# Side-chain preferences of a minibinder against a PTS IIA subunit

The target was a IIA subunit from Bacillota, part of the phosphotransferase system (PTS) that couples bacterial sugar uptake to phosphorylation. The site lay across its helices, where exposed hydrophobic side chains adjoined polar and charged ones.

Target sequence, possibly a single domain: MTDRSKMSLEEISFQIILYAGNARSFSMEGIALAREKKFEEARKKIEDAESAFVEAHHFQTELLQTEANGEPITPSVLLVHAQDHLMTSMTVKELAAEIIFLHESK

Starting minibinder, 64 residues in three helices: NPDGLSRETKIRLLRRLIEAQEPVAEKQGPDATFRNARIEALKTVLAGVEAGDPEAEDEVLAVL

The two are predicted to dock like this:
């Protein structure tokens, strides 16, 4: 069992991938619900997407704190992939909220 | 291994991600459309990597 008090770079990267991916899935499912005119359910999915993104961002903050404490971080392909997930999921989440609003305003 | 991940690490990450997604998809029910699509993509790539398919191994990062 991995020591939860100090996470490896691989584990932090995995957690970001997991939670950012969750945020993206919820965002897209919210759009799908809005297309069906199920706006209350769509807004709930965006709330779920925001909660998942907050979790992903928490792990990103852990990386920043490690680097700020003077421990150099050597990027890996997995870490770069995790950063891509974090930023793209944020963009998808924000655009999904706008798309849901547009569907509801028609 | 041009992405810097061993085959063993790829299998471990794929399995962990699938295991994290499946209970959530079941609780969501039929609205888990994009989550289920992600799970299926992960399972397809995992099966290929386990079978020794080098094309599947190259696709691991794309589905993570």
């Amino acid at each position: 069992m991995t020591d939860r008090s100090k996470m490896s770079l691989e584990e932090i990267s995995f957690q970001i991938i997991l939670y950012a991916g969750n945020a993206r899935s919820f965002s897209m499912e919210g759009i799908a619900l809005a297309r069906e005119k199920k706006f209350e359910e769509a807004r709930k999915k965006i709330e779920d997407a925001e909660s998942a993104f907050v979790e992903a961002h928490h792990f990103q903050t852990e990386l920043l704190q490690t680097e700020a404490n003077g421990e150099p971080i050597t990027p890996s392909v997995l870490l770069v992939h995790a950063q891509d997930h974090l930023m793209t999921s944020m963009t998808v989440k924000e655009l999904a909220a706008e798309i849901i609003f547009l569907h509801e305003s028609k | 291994n041009p992405d810097g991940l061993s085959r063993e690490t790829k299998i471990r990450l794929l399995r962990r991600l699938i295991e994290a997604q499946e209970p959530v998809a079941e609780k969501q029910g039929p609205d888990a459309t994009f989550r289920n699509a992600r799970i299926e993509a992960l399972k397809t790539v995992l099966a290929g990597v386990e079978a020794g398919d080098p094309e599947a191994e190259d696709e691991v990062l794309a589905v993570l």

All structures and outcomes described here were computed predictions, and real binding may differ. Each variant was made from the best design so far, termed the baseline, and compared with it. Mutations always refer to the binder.

## The first helix and the polar contacts

The first variant combined p.Gln21Glu and p.Leu64Val. Gln21, in helix 1, had hydrogen-bonded to target Asn22, and the terminal Leu64 had made a backbone hydrogen bond with target His85. Predicted affinity decreased. Val64 kept that backbone bond and rested against target His81, but Glu21 only grazed target Ser25. The lost Asn22 bond or the rearranged packing along helix 1 may have contributed.

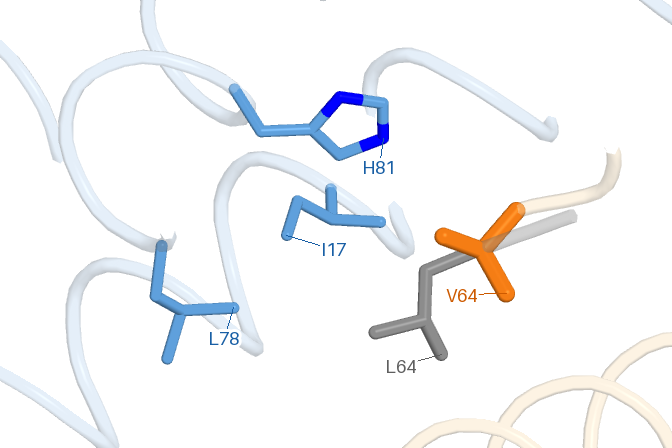
The p.Leu64Val mutation near target Ile17, Leu78 and His81, with the old side chain gray, the new one orange and target residues blue. Only one of the repeated predictions is pictured each time, with dashes for its possible hydrogen bonds; the text follows the consensus of the predictions, so the two can differ.

Binder Arg16 lay against target Phe14 and formed a salt bridge with target Glu11, whereas Ala37 in helix 2 had no stable partner. Together, p.Arg16Leu and p.Ala37Lys were predicted to impair binding. Leu16 still covered Phe14 but could not pair with the glutamate, and Lys37 added no lasting contact that might have compensated.

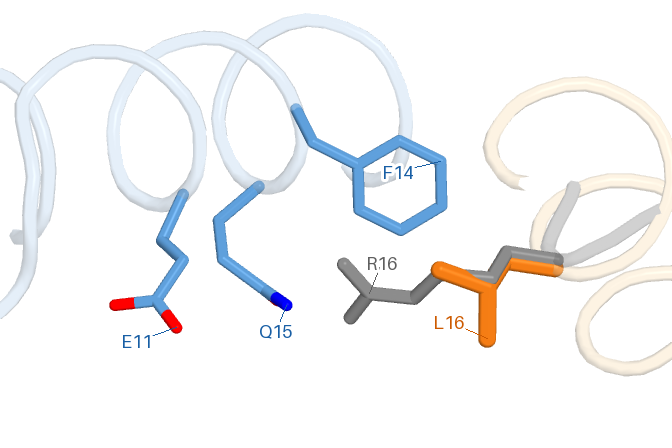
The p.Arg16Leu mutation beside target Glu11, Phe14 and Gln15.

The same arginine was shortened by p.Arg16Ala, alongside p.Asp31Asn at a loop position close to the like-charged target Glu41. Predicted affinity decreased sharply. The binder could not be placed reliably, although alanine would be expected to forfeit both the salt bridge and most of the packing against target Phe14.

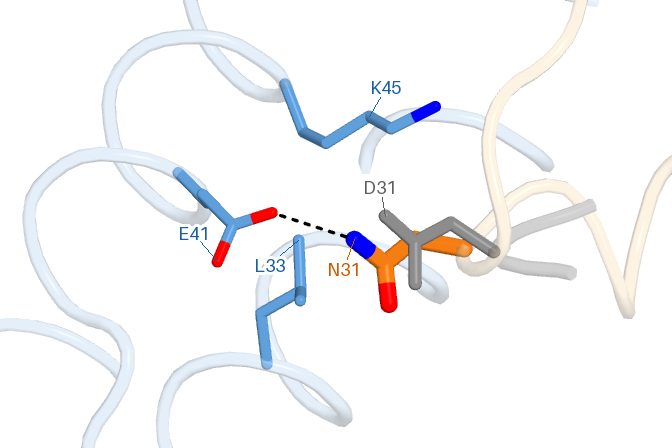
The p.Asp31Asn mutation near target Leu33, Glu41 and Lys45.

Next, p.Asp31Arg reversed the charge near target Glu41, while p.Thr33Tyr enlarged a helix 2 residue that only brushed target Glu29. The pair was expected to hurt binding. Arg31 reached target Leu33 but approached target Lys38, perhaps exchanging one repulsion for another. Tyr33 remained peripheral, and binder Phe34 lost its backbone hydrogen bond with Glu29.

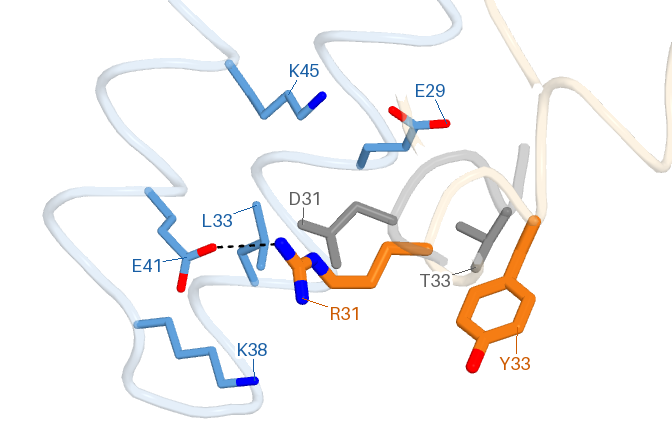
The p.Asp31Arg and p.Thr33Tyr mutations with target Glu29, Leu33, Lys38, Glu41 and Lys45.

## The second helix and its neighbors

In helix 2, Phe34 covered target Ser25, Met28 and Glu29, and Arg38 lay over target Gly21. The mutations p.Phe34Arg and p.Arg38Gln were joined by p.Gln21Ala, at the partner of target Asn22. This variant was predicted to diminish binding greatly. No dependable arrangement emerged, plausibly because several neighboring contacts had been disturbed at once.

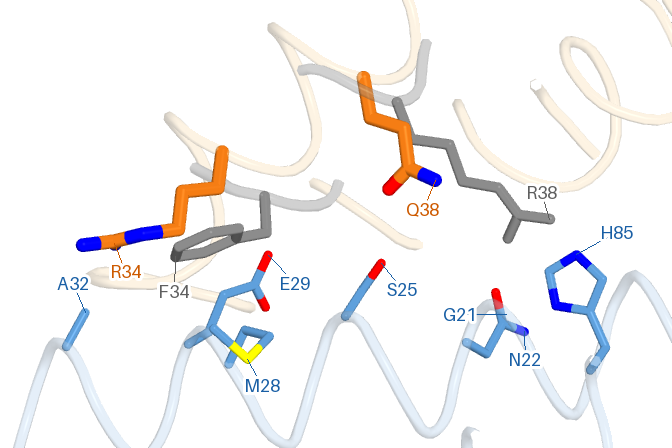
The p.Phe34Arg and p.Arg38Gln mutations, laid onto the earlier design's pose, near target Gly21, Ser25, Met28 and Glu29.

Another variant carried p.Leu17Met, p.Asp31Thr and p.Leu42Gln. Leu17 had contacted target Phe14 and Leu18, Asp31 had sat near target Glu41, and Leu42 had lacked a consistent partner. Predicted affinity increased, and all three mutations entered the baseline. Met17 additionally reached target Ile17, Thr31 hydrogen-bonded to target Lys45, and Gln42 stayed unengaged. Broader packing and a neutral loop residue may have outweighed the hydrogen bonds lost at binder Gln21, Gln28 and Leu64.

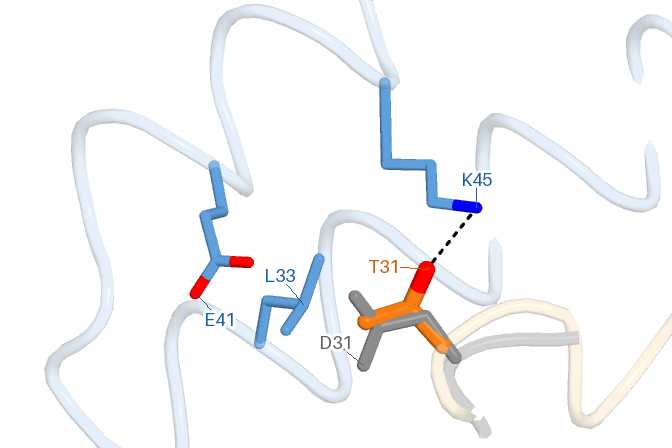
The p.Asp31Thr mutation among target Leu33, Glu41 and Lys45.

Larger aromatics came with p.Phe34Trp, over target Ser25, Met28 and Glu29, and p.Leu64Tyr, where leucine had skimmed target Ile17, Leu78, His81 and His85. They were predicted to impair binding severely. Tyr64 settled against Ile17 and Leu78, and Trp34 kept its neighbors but lost the backbone bond with Glu29. Binder Thr31 also lost its backbone bond with target Lys45, suggesting that the added bulk had shifted the loop.

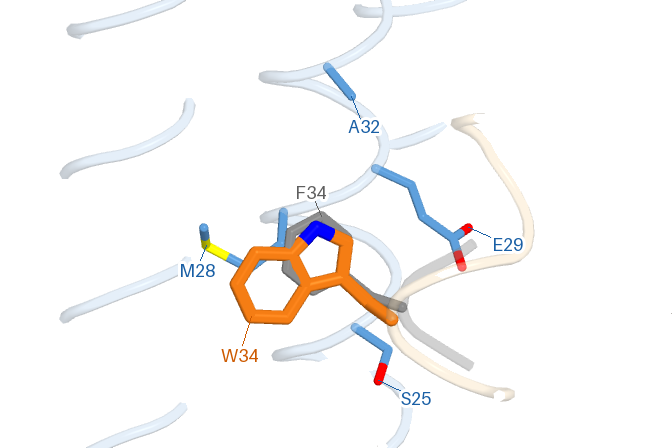
The p.Phe34Trp mutation against target Ser25, Met28, Glu29 and Ala32.

The mutations p.Arg16Ile and p.Phe34His replaced the partner of target Glu11 and Phe14 and the ring over target Met28. A large decrease in predicted affinity followed, and the binder's position became uncertain. Isoleucine cannot form a salt bridge and histidine is more polar than phenylalanine, so either could have contributed.

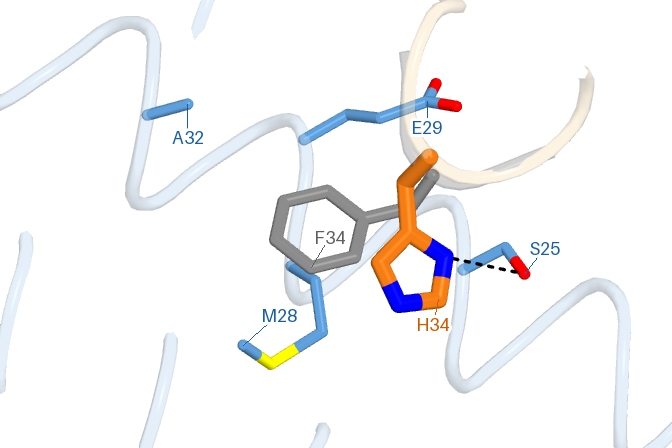
The p.Phe34His mutation beside target Ser25, Met28, Glu29 and Ala32.

Binder Ala20 touched target Leu18, while Arg35 hydrogen-bonded to target Asn22, leaned on target Phe26 and made a backbone bond with target Glu29. The combination of p.Ala20Lys and p.Arg35Phe was predicted to boost binding and became the baseline. Lys20 spanned target Phe14 and Leu18, Phe35 covered target Asn22, Ser25, Phe26 and Glu29, and binder Val24 now met Phe26. Extra nonpolar contact, including lysine's hydrocarbon stem, probably offset the lost hydrogen bonds.

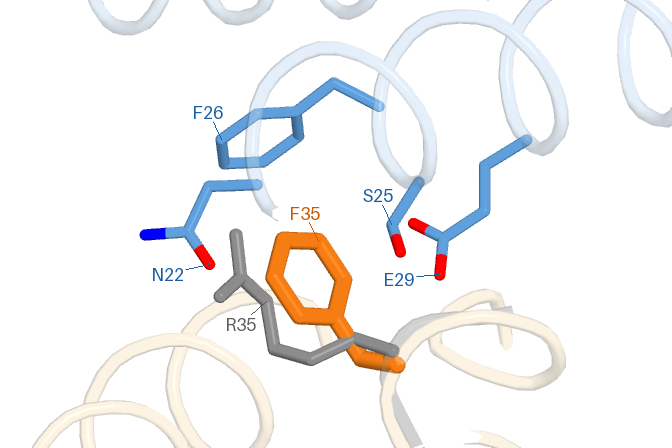
The p.Arg35Phe mutation with target Asn22, Ser25, Phe26 and Glu29.

## The surfaces around target Phe14 and Phe26

Adjacent helix 1 residues were changed by p.Arg16Leu and p.Met17Val. Arg16 had engaged target Glu11 and Phe14, and Met17 had reached target Phe14, Ile17 and Leu18. Predicted affinity decreased steeply. Both new residues contacted only Phe14, which binder Lys20 no longer covered. Besides the missing salt bridge, valine was probably too short to fill this hydrophobic patch.

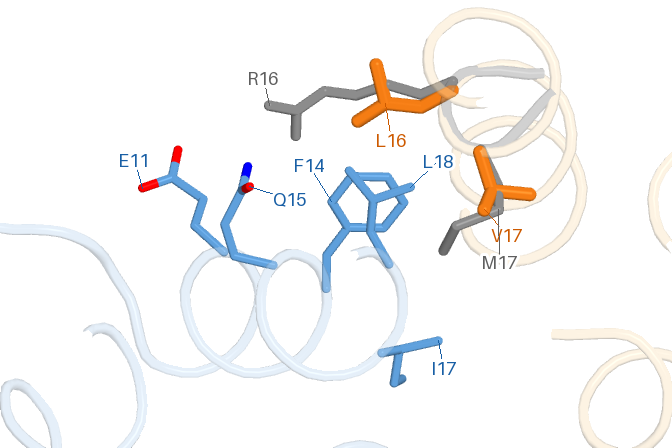
The p.Met17Val and p.Arg16Leu mutations near target Glu11, Phe14, Gln15, Ile17 and Leu18.

Binder Leu13 sat against target Glu10 and Leu78, and Thr33 lightly touched target Glu29. With p.Leu13Ile and p.Thr33His, predicted affinity was essentially unchanged, and the baseline stood. Ile13 retained only Leu78 and His33 stayed marginal, suggesting that the hydrophobic contact mattered more at position 13 than packing against Glu10.

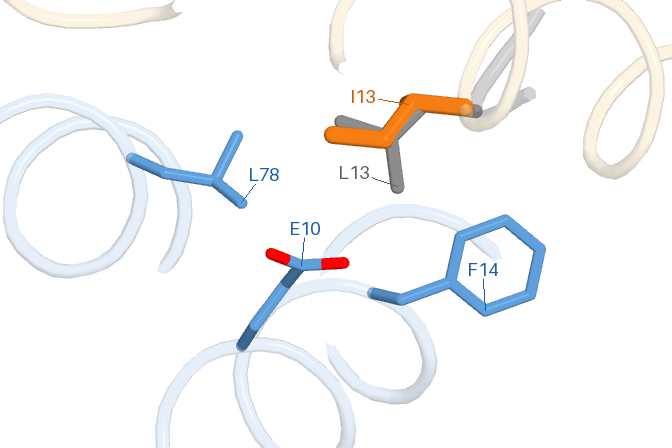
The p.Leu13Ile mutation among target Glu10, Phe14 and Leu78.

The next mutations were p.Gln28Val and p.Arg38Lys. Gln28 had contacted target Phe26 and hydrogen-bonded to target Lys45, while Arg38 had covered target Gly21 and bonded to the backbone of target Ile17. The variant was predicted to diminish binding. Val28 kept only Phe26, and binder Lys38 scarcely reached target Gly21 and His85, so the lost hydrogen bonds offered a likely explanation.

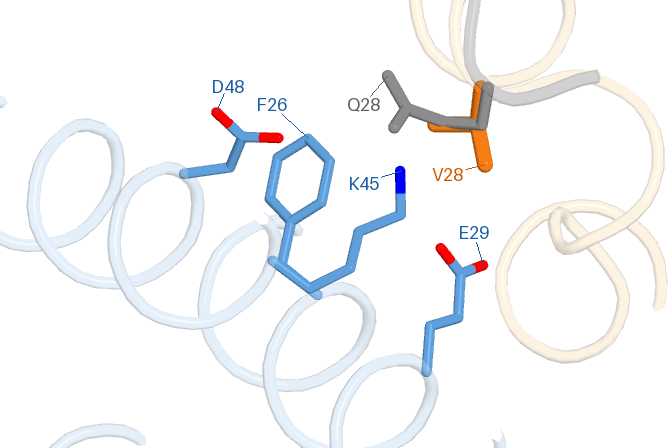
The p.Gln28Val mutation near target Phe26, Glu29, Lys45 and Asp48.

The mutations p.Arg16Met, p.Gln28Asp and p.Phe34His altered residues that had engaged target Glu11, Lys45 and Met28, respectively. They were expected to hurt binding badly. Met16 kept target Phe14 without the salt bridge, Asp28 had no persistent contact, and His34 preserved the old ring's neighbors. Binder Glu26 paired with Lys45 but also neared target Glu29, hinting at an unfavorable rearrangement of charges.

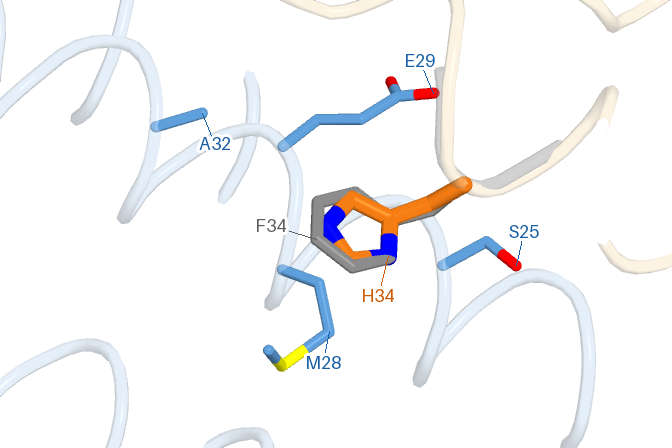
The p.Phe34His mutation over target Ser25, Met28, Glu29 and Ala32.

Loop residue Leu5 grazed target Leu78, Leu13 contacted target Glu10 and Leu78, and Gln28 bridged target Phe26 and Lys45. Introducing p.Leu5Ile, p.Leu13Tyr and p.Gln28Glu greatly decreased predicted affinity. Ile5 lost touch with the target, while Tyr13 added a hydrogen bond to Glu10. Glu28 gained a salt bridge with Lys45 but lay near target Glu29 and Asp48, whose repulsion may have outweighed it.

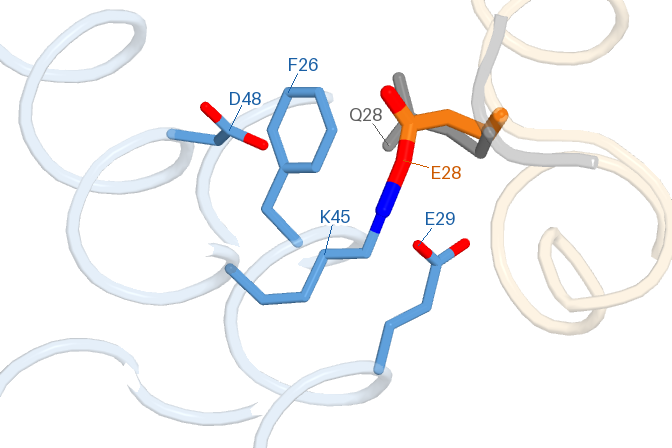
The p.Gln28Glu mutation among target Phe26, Glu29, Lys45 and Asp48.

More polar side chains arrived with p.Leu13Asn, p.Val24Thr and p.Phe35His. Leu13 had rested on target Glu10 and Leu78, and the other two had shared target Phe26. The variant was predicted to impair binding strongly and yielded no trustworthy placement. Poorer coverage of both hydrophobic surfaces was a possible cause.

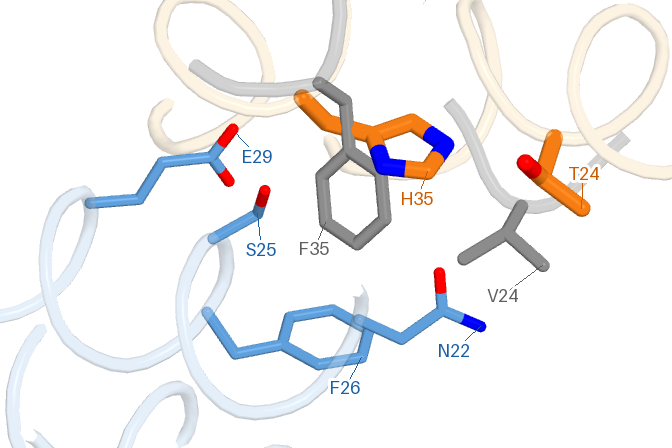
The p.Phe35His and p.Val24Thr mutations, laid onto the earlier design's pose, near target Asn22, Ser25, Phe26 and Glu29.

In helix 1, Arg12 formed a salt bridge with target Glu10, and Lys20 lay across target Phe14 and Leu18. Predicted affinity decreased with p.Arg12His and p.Lys20Trp. His12 made no stable contact, probably being too short and largely uncharged, and Trp20 reached only Leu18 despite its size.

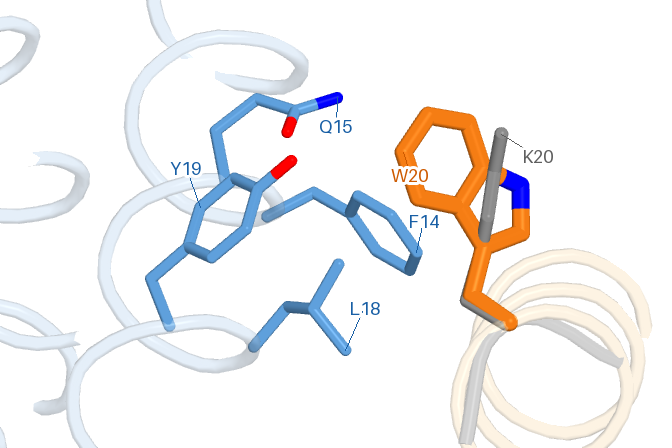
The p.Lys20Trp mutation beside target Phe14, Gln15, Leu18 and Tyr19.

## The surfaces around target His81 and Glu29

Binder Thr31 hydrogen-bonded to target Lys45, and Leu61 in helix 3 contacted target Val77 and His81. The pair p.Thr31Asn and p.Leu61Phe left predicted binding about level and was not retained. Asn31 exchanged the Lys45 bond for contact with target Leu33, Phe61 added target Leu78, and binder Leu64 regained its backbone bond with target His85. Gains and losses may have cancelled.

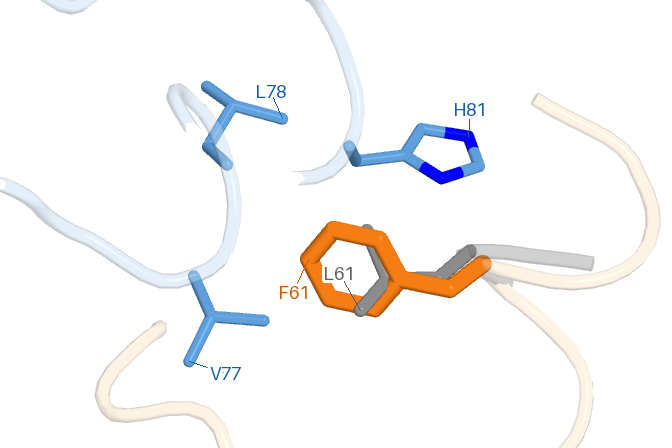
The p.Leu61Phe mutation against target Val77, Leu78 and His81.

The same p.Leu61Phe mutation was then paired with p.Gln28Leu, at the partner of target Phe26 and Lys45. This combination was expected to hurt binding. Phe61 again reached target Leu78, but Leu28 kept only Phe26, with which binder Val24 lost contact. As with valine, the missing hydrogen bond at position 28 was a plausible cost.

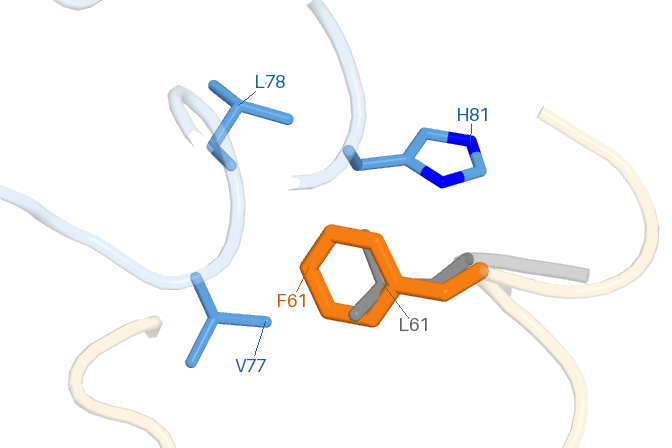
The p.Leu61Phe mutation with target Val77, Leu78 and His81.

Another variant joined p.Arg16Leu, at the partner of target Glu11 and Phe14, with p.Phe35Ser, where the ring had covered target Asn22, Ser25, Phe26 and Glu29. It was predicted to improve binding and became the baseline. Leu16 kept Phe14, and Ser35 made side-chain and backbone hydrogen bonds with Glu29. Binder Thr33 regained a backbone bond with Glu29, Gln28 bonded to target Asp48, and Gln21 met target Leu18. Since Leu16 had appeared in two unfavorable variants, the polar network around serine was the likelier source of the gain, although neither mutation was tested alone.

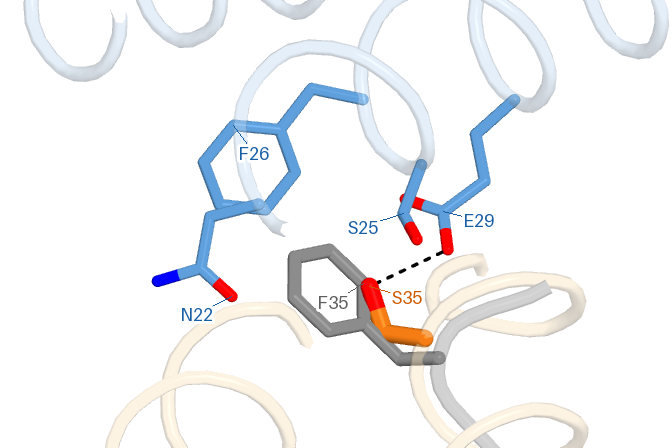
The p.Phe35Ser mutation near target Asn22, Ser25, Phe26 and Glu29.

## The interface as a whole

That variant was the best overall, with a confidently modelled interface and a predicted affinity far above that of the starting design. It carried p.Arg16Leu, p.Leu17Met, p.Ala20Lys, p.Asp31Thr, p.Arg35Ser and p.Leu42Gln.

Final sequence: NPDGLSRETKIRLLRLMIEKQEPVAEKQGPTATFSNARIEAQKTVLAGVEAGDPEAEDEVLAVL

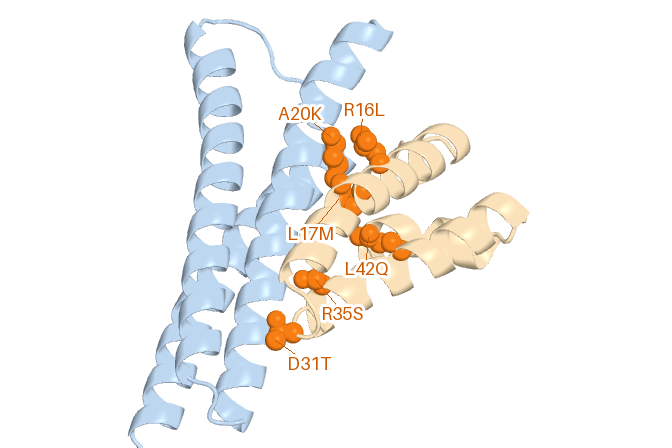
The final complex, with the target pale blue, the binder pale orange and side chains that differ from the start as orange spheres.

Because mutations always came in groups, preferences at single positions remained inferences. Along helix 1, the predictions favored aliphatic packing over target Phe14, Ile17, Leu18 and Leu78, supplied by leucine or isoleucine at binder position 13 and the long, flexible Met17 and Lys20. Arg12 paired with target Glu10, whereas the salt bridge at position 16 was dispensable when Leu16 accompanied Ser35. In helix 3, leucine and possibly phenylalanine at position 61 suited target Val77 and His81.

Around target Glu29, Lys45 and Asp48, the predictions favored the neutral hydrogen-bonding residues Gln28, Thr31 and Ser35. These were supported by Val24 against target Phe26, Phe34 over target Met28, and Arg38 reaching the backbone of target Ile17. The predictions disfavored variants with acidic or purely hydrophobic residues at binder position 28, a charge at 31, valine at 17, or arginine, histidine or tryptophan in place of Phe34.